Engineer: The target is the bacterial divalent-cation tolerance protein CutA: MVMTTCGTPEEADHIAAALVEWKLAACVQKVRISSTYMWEGRVHHDDEVLLLIKSSTDRVPAVSDTIRSLHSYDLPEIIEVPITGGDPDYLEWIGRMTHPD

The starting design is a 94-residue minibinder: SEEERRRREEEILRRMREYVEEAMRAARRGDREAVARALAQAMDELNDNYRELSEAARERLRRFVKIMHEINIKGMPDDDELRRLLREAMEVLQ

Modelled complex:
């Protein structure tokens, strides 16, 4: 799984659609979040959208580069979270959607 | 060998150029569905062979990906804008 955060719902929608259309993700879930962080010596509070990107392990480098290409932030959050298990039929579906033959 | 890797990389780029050329031909005849299919094939070529690309090629192709995204965001732009974007995409693949 790859996680990234967008500043607007519109950007989140565009990135999610691109990832699915380009077979880089089987599913992208979007979650509204509140973020608190230090940036340039100040504490910021922003509403953001978290993307939970379900993809196969071999696609992850391409997913990360695509996010980096499309993201408006200079330093986008791009974090890999390994899926250590799950329902076999669901995990197989992820593989099919990211490797259509 | 490094020579074999470079040859495979150039073959990937060549096939991507062929798909973009097909998209350009489809754009001239106003066939929006054929443009979309050809560009999807170019993206498939890139993503299916991503691990065979050098870091230099991957960095260069980030601009290609951004152009493809711009086409998608606009919901297939008008003829002049589409032709401009396809020309820019071809330049990246040279």
């Amino acid at each position: 799984m790859v996680m990234t955060t967008c500043g607007t719902p519109e950007e989140a929608d565009h990135i999610a659609a691109a990832l699915v259309e380009w077979k880089l993700a089987a599913c992208v879930q979007k979650v509204r979040i509140s973020s608190t962080y230090m940036w340039e010596g100040r504490v910021h509070h922003d509403d953001e959208v978290l993307l939970l990107i379900k993809s196969s392990t071999d696609r992850v480098p391409a997913v990360s580069d695509t996010i980096r290409s499309l993201h408006s932030y200079d330093l986008p959050e791009i974090i890999e979270v390994p899926i250590t298990g799950g329902d076999p039929d669901y995990l197989e579906w992820i593989g099919r959607m990211t490797h259509p033959d | 060998s490094e020579e074999e890797r470079r040859r495979r990389e150039e073959e990937i780029l060549r096939r991507m150029r062929e798909y973009v050329e097909e998209a350009m031909r489809a754009a001239r005849r106003g066939d929006r569905e054929a443009v979309a299919r050809a560009l999807a094939q170019a993206m498939d070529e890139l993503n299916d062979n991503y691990r065979e690309l050098s870091e230099a090629a991957r960095e260069r192709l980030r601009r290609f990906v951004k152009i493809m995204h711009e086409i998608n965001i606009k919901g297939m732009p008008d003829d002049d804008e589409l032709r401009r974007l396809l020309r820019e995409a071809m330049e990246v693949l040279q």

Where do they meet?

Analyst: The site is a mostly helical surface of CutA, taking in His14, Trp22, Lys23, Leu24 and much of the stretch from Arg59 to Leu70. The binder faces it with helices 2 and 3. Every structure and binding outcome here is a prediction, with no measurement behind it.

Engineer: How would you describe the impact of A40L on binding?

Analyst: Negative, most likely. Binder Ala40, in helix 2, has no lasting contact with CutA. With leucine there, the complex cannot be modelled reliably, so the cause is unclear.

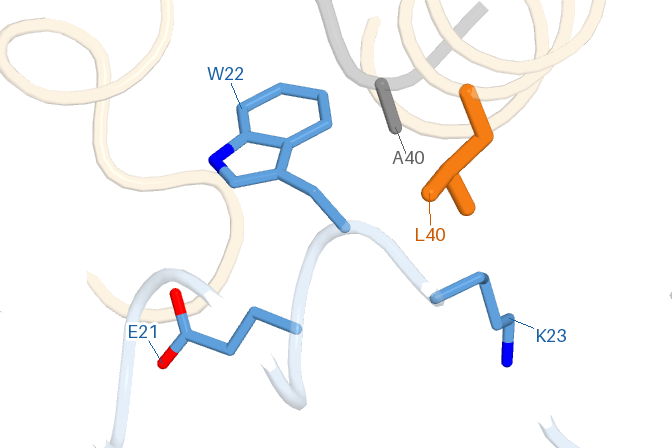
A40L beside target Glu21, Trp22 and Lys23, with the old side chain gray, the new one orange and target residues blue. Throughout, dashed lines are the polar contacts of just the one model drawn; the text follows the consensus of the predictions, so the two can differ.

Engineer: Does combining D44A, D48E, M68Q and I73V disrupt association?

Analyst: Yes, it is predicted to. In the starting design, binder Asp44 and Asp48 form salt bridges with target Lys23 and Arg59, while Met68 and Ile73 rest against target Trp22 and His14. The variant has no dependable pose, and no single substitution can be blamed.

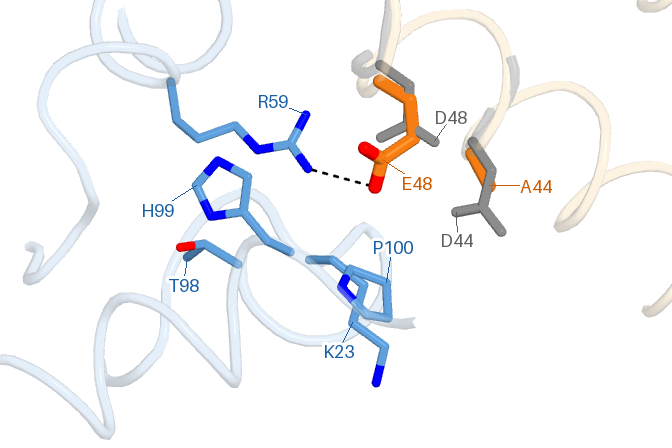
D48E and D44A with target Lys23, Arg59, Thr98, His99 and Pro100.

Engineer: I'm worried R58W might wreck binding. Should I be?

Analyst: Yes, binding is predicted to worsen. Binder Arg58, in helix 3, only grazes target Asp65. A bulky, neutral ring may suit that acidic neighbor less, but the variant's placement is too uncertain to tell.

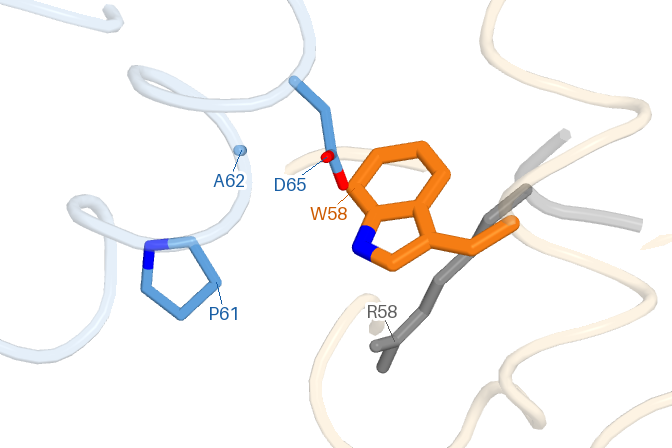
R58W with target Pro61, Ala62 and Asp65.

Engineer: What is the impact of N47D?

Analyst: Probably negative. Binder Asn47, in helix 2, lies against target Leu24 and makes a backbone hydrogen bond with target Arg59. No trustworthy pose emerges with aspartate, perhaps because a charge is costly beside a hydrophobic side chain.

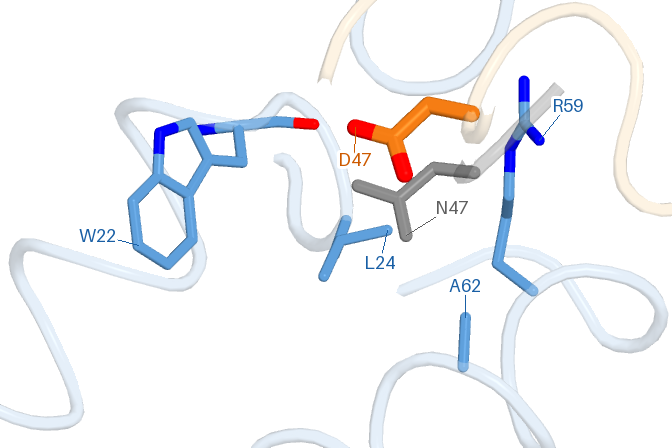
N47D with target Trp22, Leu24, Arg59 and Ala62.

Engineer: Does D48Q disrupt association?

Analyst: Yes, in the prediction. Glutamine lacks the charge that pairs binder Asp48 with target Arg59. That is a plausible cause, though the variant's contacts cannot be resolved.

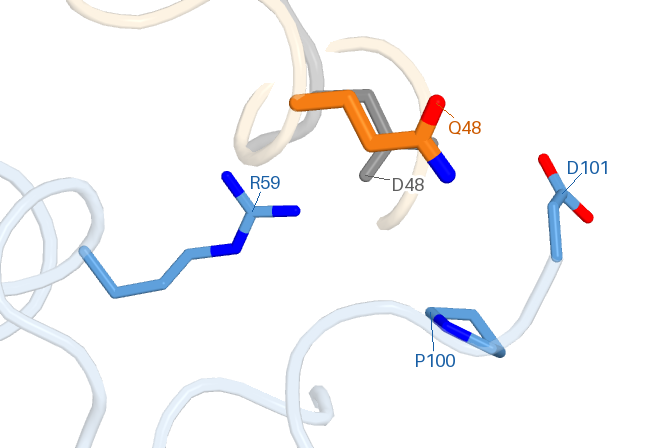
D48Q with target Arg59, Pro100 and Asp101.

Engineer: Should I worry about M43F, R51Q, M68R and N72H together?

Analyst: Yes, weaker binding is expected. Binder Met43 and Met68 both lean on target Trp22, while Arg51 brushes target Asp58 and Asn72 skims target Glu21 and Trp22. Changing the packing around the tryptophan may hurt, but there is no reliable pose to check.

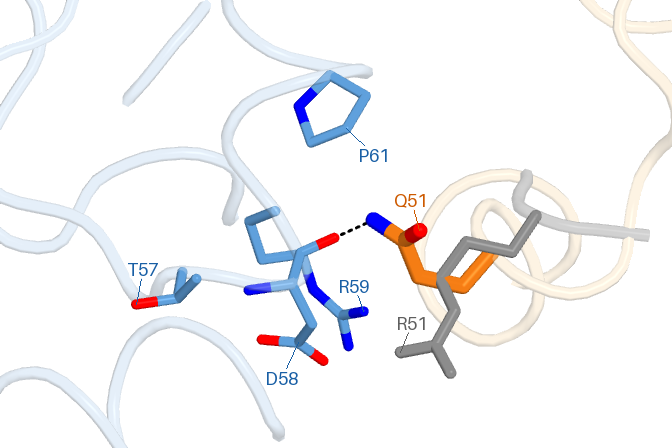
R51Q with target Thr57, Asp58, Arg59 and Pro61.

Engineer: How would you describe the impact of R51Q alone?

Analyst: Negligible, most likely. The binder's glutamine replaces a glancing contact with a hydrogen bond to the backbone of target Asp58, without a clear benefit. The starting design remains the reference, the design each variant is built on and compared with.

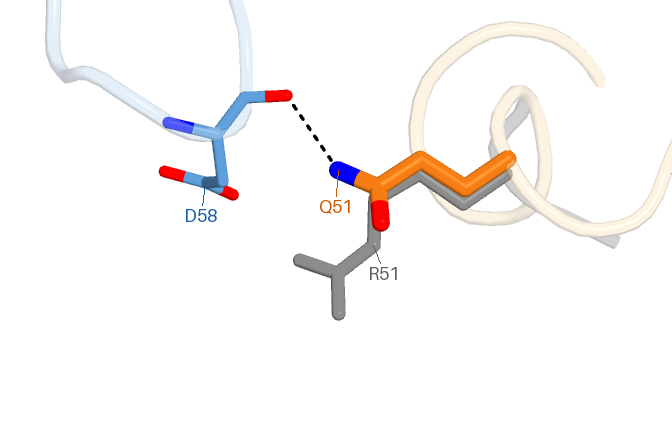
R51Q with target Asp58.

Engineer: Does N47F disrupt association?

Analyst: No, it is predicted to promote it. Binder Phe47 retains the Leu24 contact and the backbone hydrogen bond with Arg59, and also reaches target Trp22 and Ala62. The ring probably fills a hydrophobic patch that asparagine leaves partly uncovered. Although binder Tyr50 loses touch with target Pro61, this variant becomes the reference.

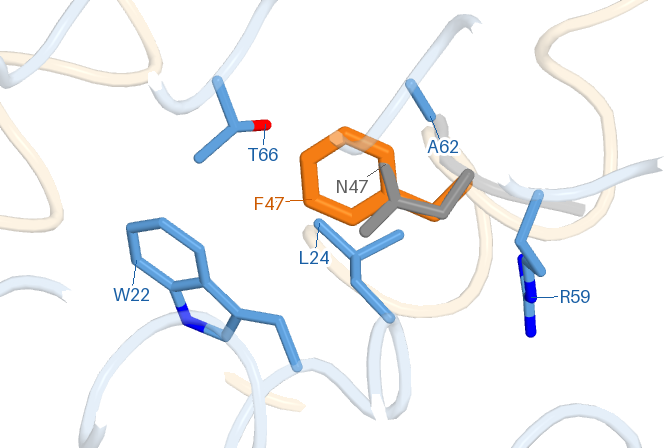
N47F with target Trp22, Leu24, Arg59, Ala62 and Thr66.

Engineer: I'm worried about following that with F47M. Should I be?

Analyst: Yes, predicted binding falls. Methionine holds on to target Leu24 and Arg59 but gives up Trp22 and Ala62. Being hydrophobic seems insufficient here, and the breadth of the ring probably matters. Phe47 stays.

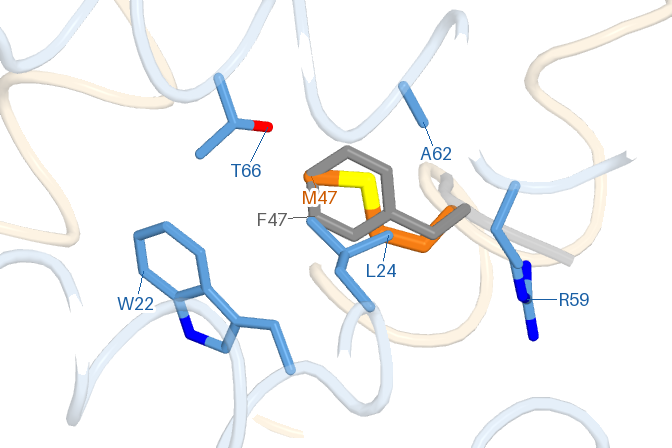
F47M with target Trp22, Leu24, Arg59, Ala62 and Thr66.

Engineer: What impact does Y50W have?

Analyst: Most likely a negative one. Binder Tyr50, in helix 2, sits against target Ala62 and Asp65 and hydrogen-bonds to the latter. Tryptophan does all of this and touches target Pro61 too, so the contacts don't explain the decline.

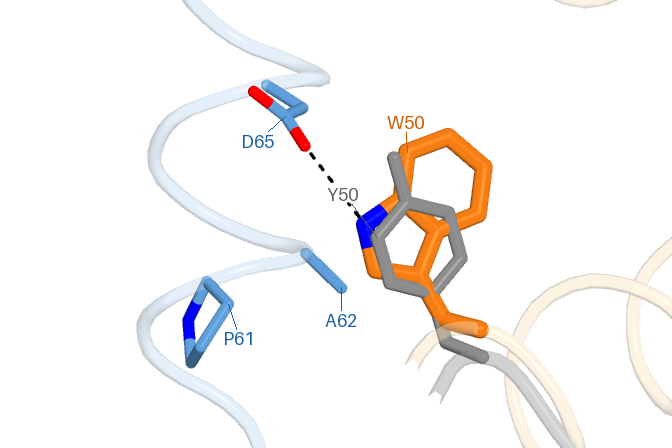
Y50W with target Pro61, Ala62 and Asp65.

Engineer: Do F47Y, D48E, N72D and I73P together disrupt association?

Analyst: Yes, the predicted disruption is severe. Binder Tyr47 keeps the phenylalanine's contacts and adds a hydrogen bond to target Thr66, Glu48 still pairs with target Arg59, and position 72 stays unengaged. Pro73 loses the isoleucine's contact with target His14 and only skims Glu21. Proline tends to distort helices, making it a suspect, but its effect is not isolated.

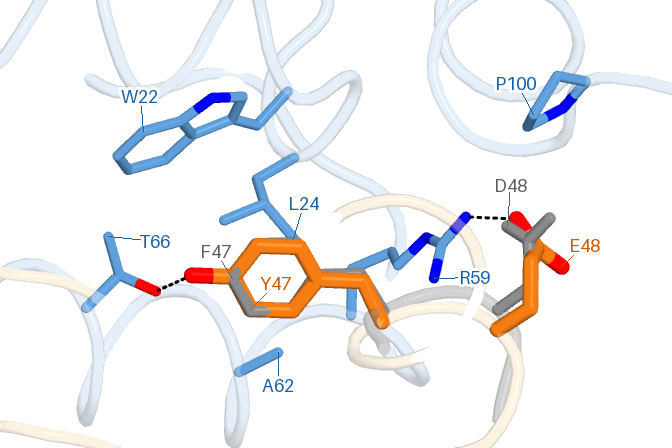
F47Y and D48E with target Trp22, Leu24, Arg59, Ala62, Thr66 and Pro100.

Engineer: Might D44S wreck binding?

Analyst: No, it seems to leave predicted binding alone. Serine drops the salt bridge to target Lys23, while binder Tyr50 regains target Pro61. That bridge looks dispensable, as solvent-exposed charge pairs often are. The reference keeps Asp44.

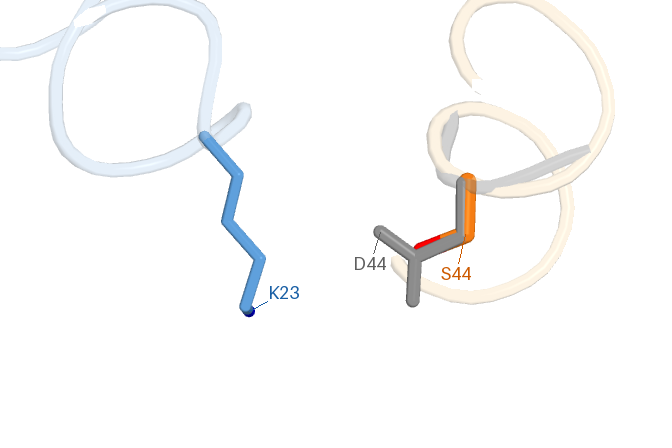
D44S with target Lys23.

Engineer: How would you describe the impact of Y50L?

Analyst: Strongly negative, most likely. Leucine covers target Pro61, Ala62 and Asp65 but cannot supply tyrosine's hydrogen bond to Asp65. Binder Met68 also parts from target Trp22. A purely nonpolar side chain seems a poor partner for that carboxylate.

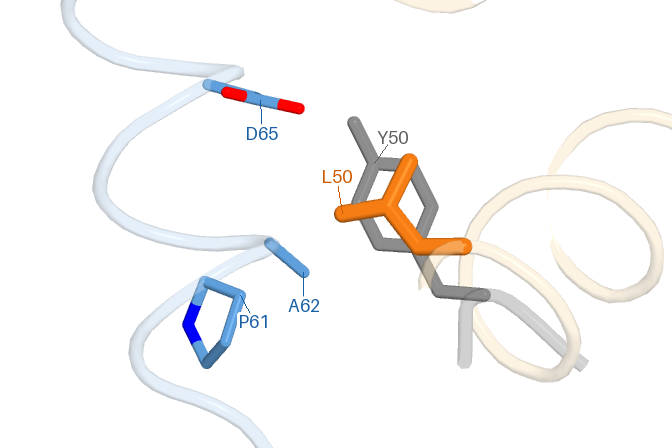
Y50L with target Pro61, Ala62 and Asp65.

Engineer: Does H69Y disrupt association?

Analyst: No, stronger association is predicted. Binder His69, in helix 3, contacts target His14 and Leu70. Tyrosine keeps both and extends to target Ala18, so the larger ring probably fills the space between the target helices better. Binder Val65 loses target Ser69, but this is the new reference, carrying Phe47 and Tyr69.

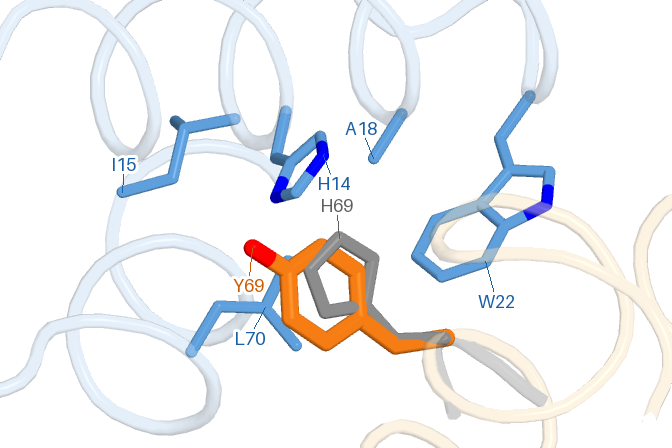
H69Y with target His14, Ile15, Ala18, Trp22 and Leu70.

Engineer: Should D78L worry me?

Analyst: No, little change in binding is expected. This binder loop position stays clear of CutA with either residue. Elsewhere, binder Tyr69 gains target Ile15 and Asn72 hydrogen-bonds to target Glu21, while Ile73 slips off target Ala17, Ala18 and Glu21. Those shifts may offset each other. The reference is unchanged.

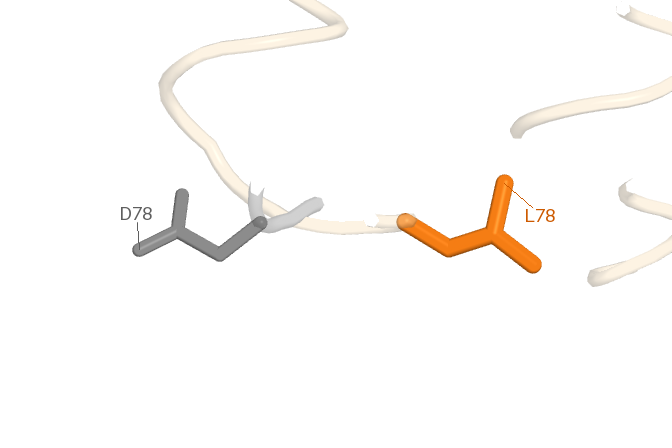
D78L with the old binder laid onto the new pose and no target residue near enough to draw.

Engineer: What is the impact of Y50I?

Analyst: Very negative, most likely. Like leucine, isoleucine touches target Pro61, Ala62 and Asp65 without the hydrogen bond. Binder Arg58 and Arg62 form salt bridges to Asp65 and Arg51 meets Pro61, but binder Tyr69 loses target Ala18 and Lys74 loses target His14. Since tryptophan keeps the hydrogen bond and costs less, both that bond and tyrosine's shape probably matter.

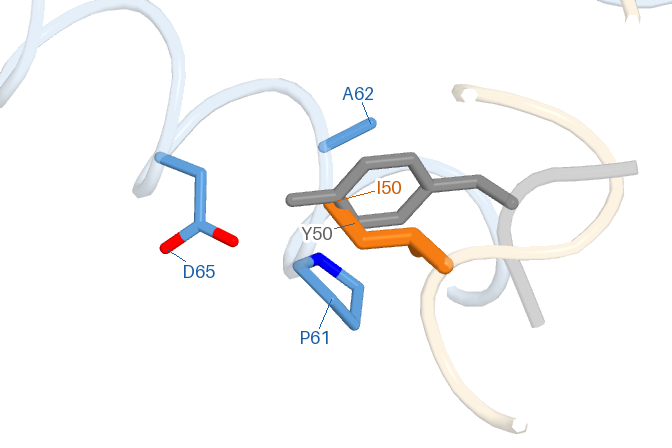
Y50I with target Pro61, Ala62 and Asp65.

Engineer: Does the set D48N, R51H, M68R and I73A disrupt association?

Analyst: Yes, heavily, according to the prediction. Binder Asn48 reduces the salt bridge with target Arg59 to a hydrogen bond, and His51 makes no lasting contact. Ala73 abandons the isoleucine's spread over target His14, Ala17, Ala18 and Glu21, and binder Tyr69 loses Ala18. Binder Arg68 stays on target Trp22 and pairs with Glu21, but this and added contacts from binder Tyr50 and Arg62 apparently fail to compensate. The individual contributions cannot be separated.

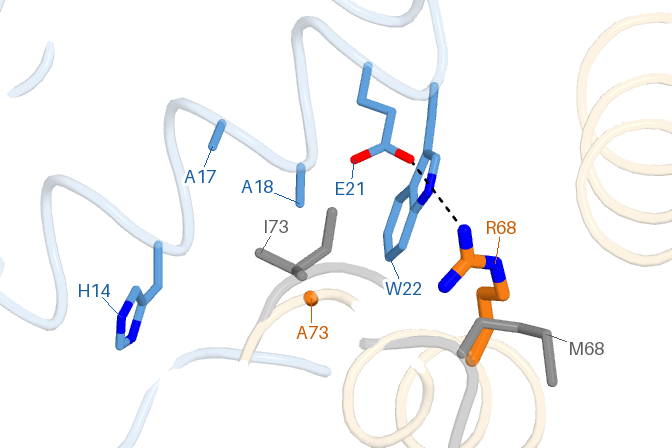
I73A and M68R with target His14, Ala17, Ala18, Glu21 and Trp22.

Engineer: I'm worried A36R, A40L, I67K and N72Q together might wreck binding. Should I be?

Analyst: No, they should enhance predicted binding, and the variant becomes the reference. Binder Ala36 and Ala40 have no lasting target contact, whereas Arg36 forms a salt bridge with target Glu21 and Leu40 lightly touches Glu21 and Trp22. Binder Gln72 hydrogen-bonds to Trp22, where the shorter asparagine only brushes Glu21. Position 67 stays off the interface. The new polar links may explain the gain, but no substitution can take sole credit. A40L alone is unfavorable in the starting design, so it either depends on context or is carried by the others.

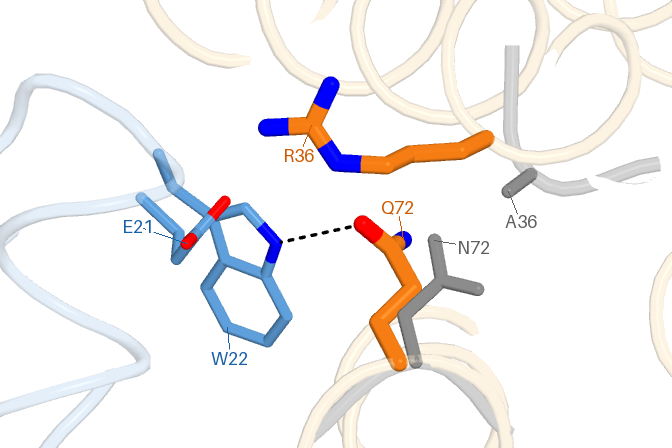
N72Q and A36R with target Glu21 and Trp22.

Engineer: Which design is best overall?

Analyst: That one, with A36R, A40L, N47F, I67K, H69Y and N72Q. It is predicted to bind far better than the starting design, with a confidently modelled interface. Its sequence is: SEEERRRREEEILRRMREYVEEAMRAARRGDREAVRRALLQAMDELFDNYRELSEAARERLRRFVKKMYEIQIKGMPDDDELRRLLREAMEVLQ

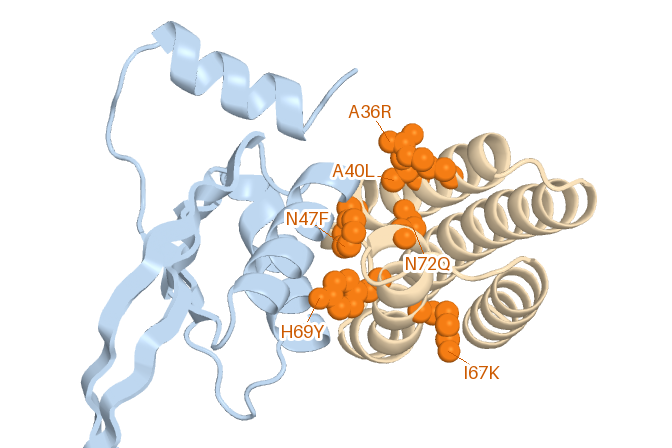
The whole final complex, with the target pale blue, the binder pale orange and side chains that differ from the start as orange spheres.

Engineer: So what does CutA want from a binder?

Analyst: The predictions favor aromatic residues at binder positions 47, 50 and 69. Phe47 spans target Trp22, Leu24 and Ala62, Tyr50 lies on Ala62 and hydrogen-bonds to Asp65, and Tyr69 fits against His14, Ala18 and Leu70. Around them, the best design has binder Met43, Val65 and Met68 enclosing target Trp22, and Ile73 covering the helix that bears target His14, though these are not tested singly.

Among polar contacts, the predictions favor an acid at binder position 48 facing target Arg59. Binder Arg36 near target Glu21 and Gln72 near target Trp22 are supported only as part of a group, while binder positions 44, 51 and 78 tolerate the single changes tried.

The predictions argue most strongly against leucine or isoleucine at binder position 50, and also against tryptophan at 50 or 58 and aspartate or methionine at 47. Shrinking Ile73 or making it proline is suspect, though only from combined substitutions.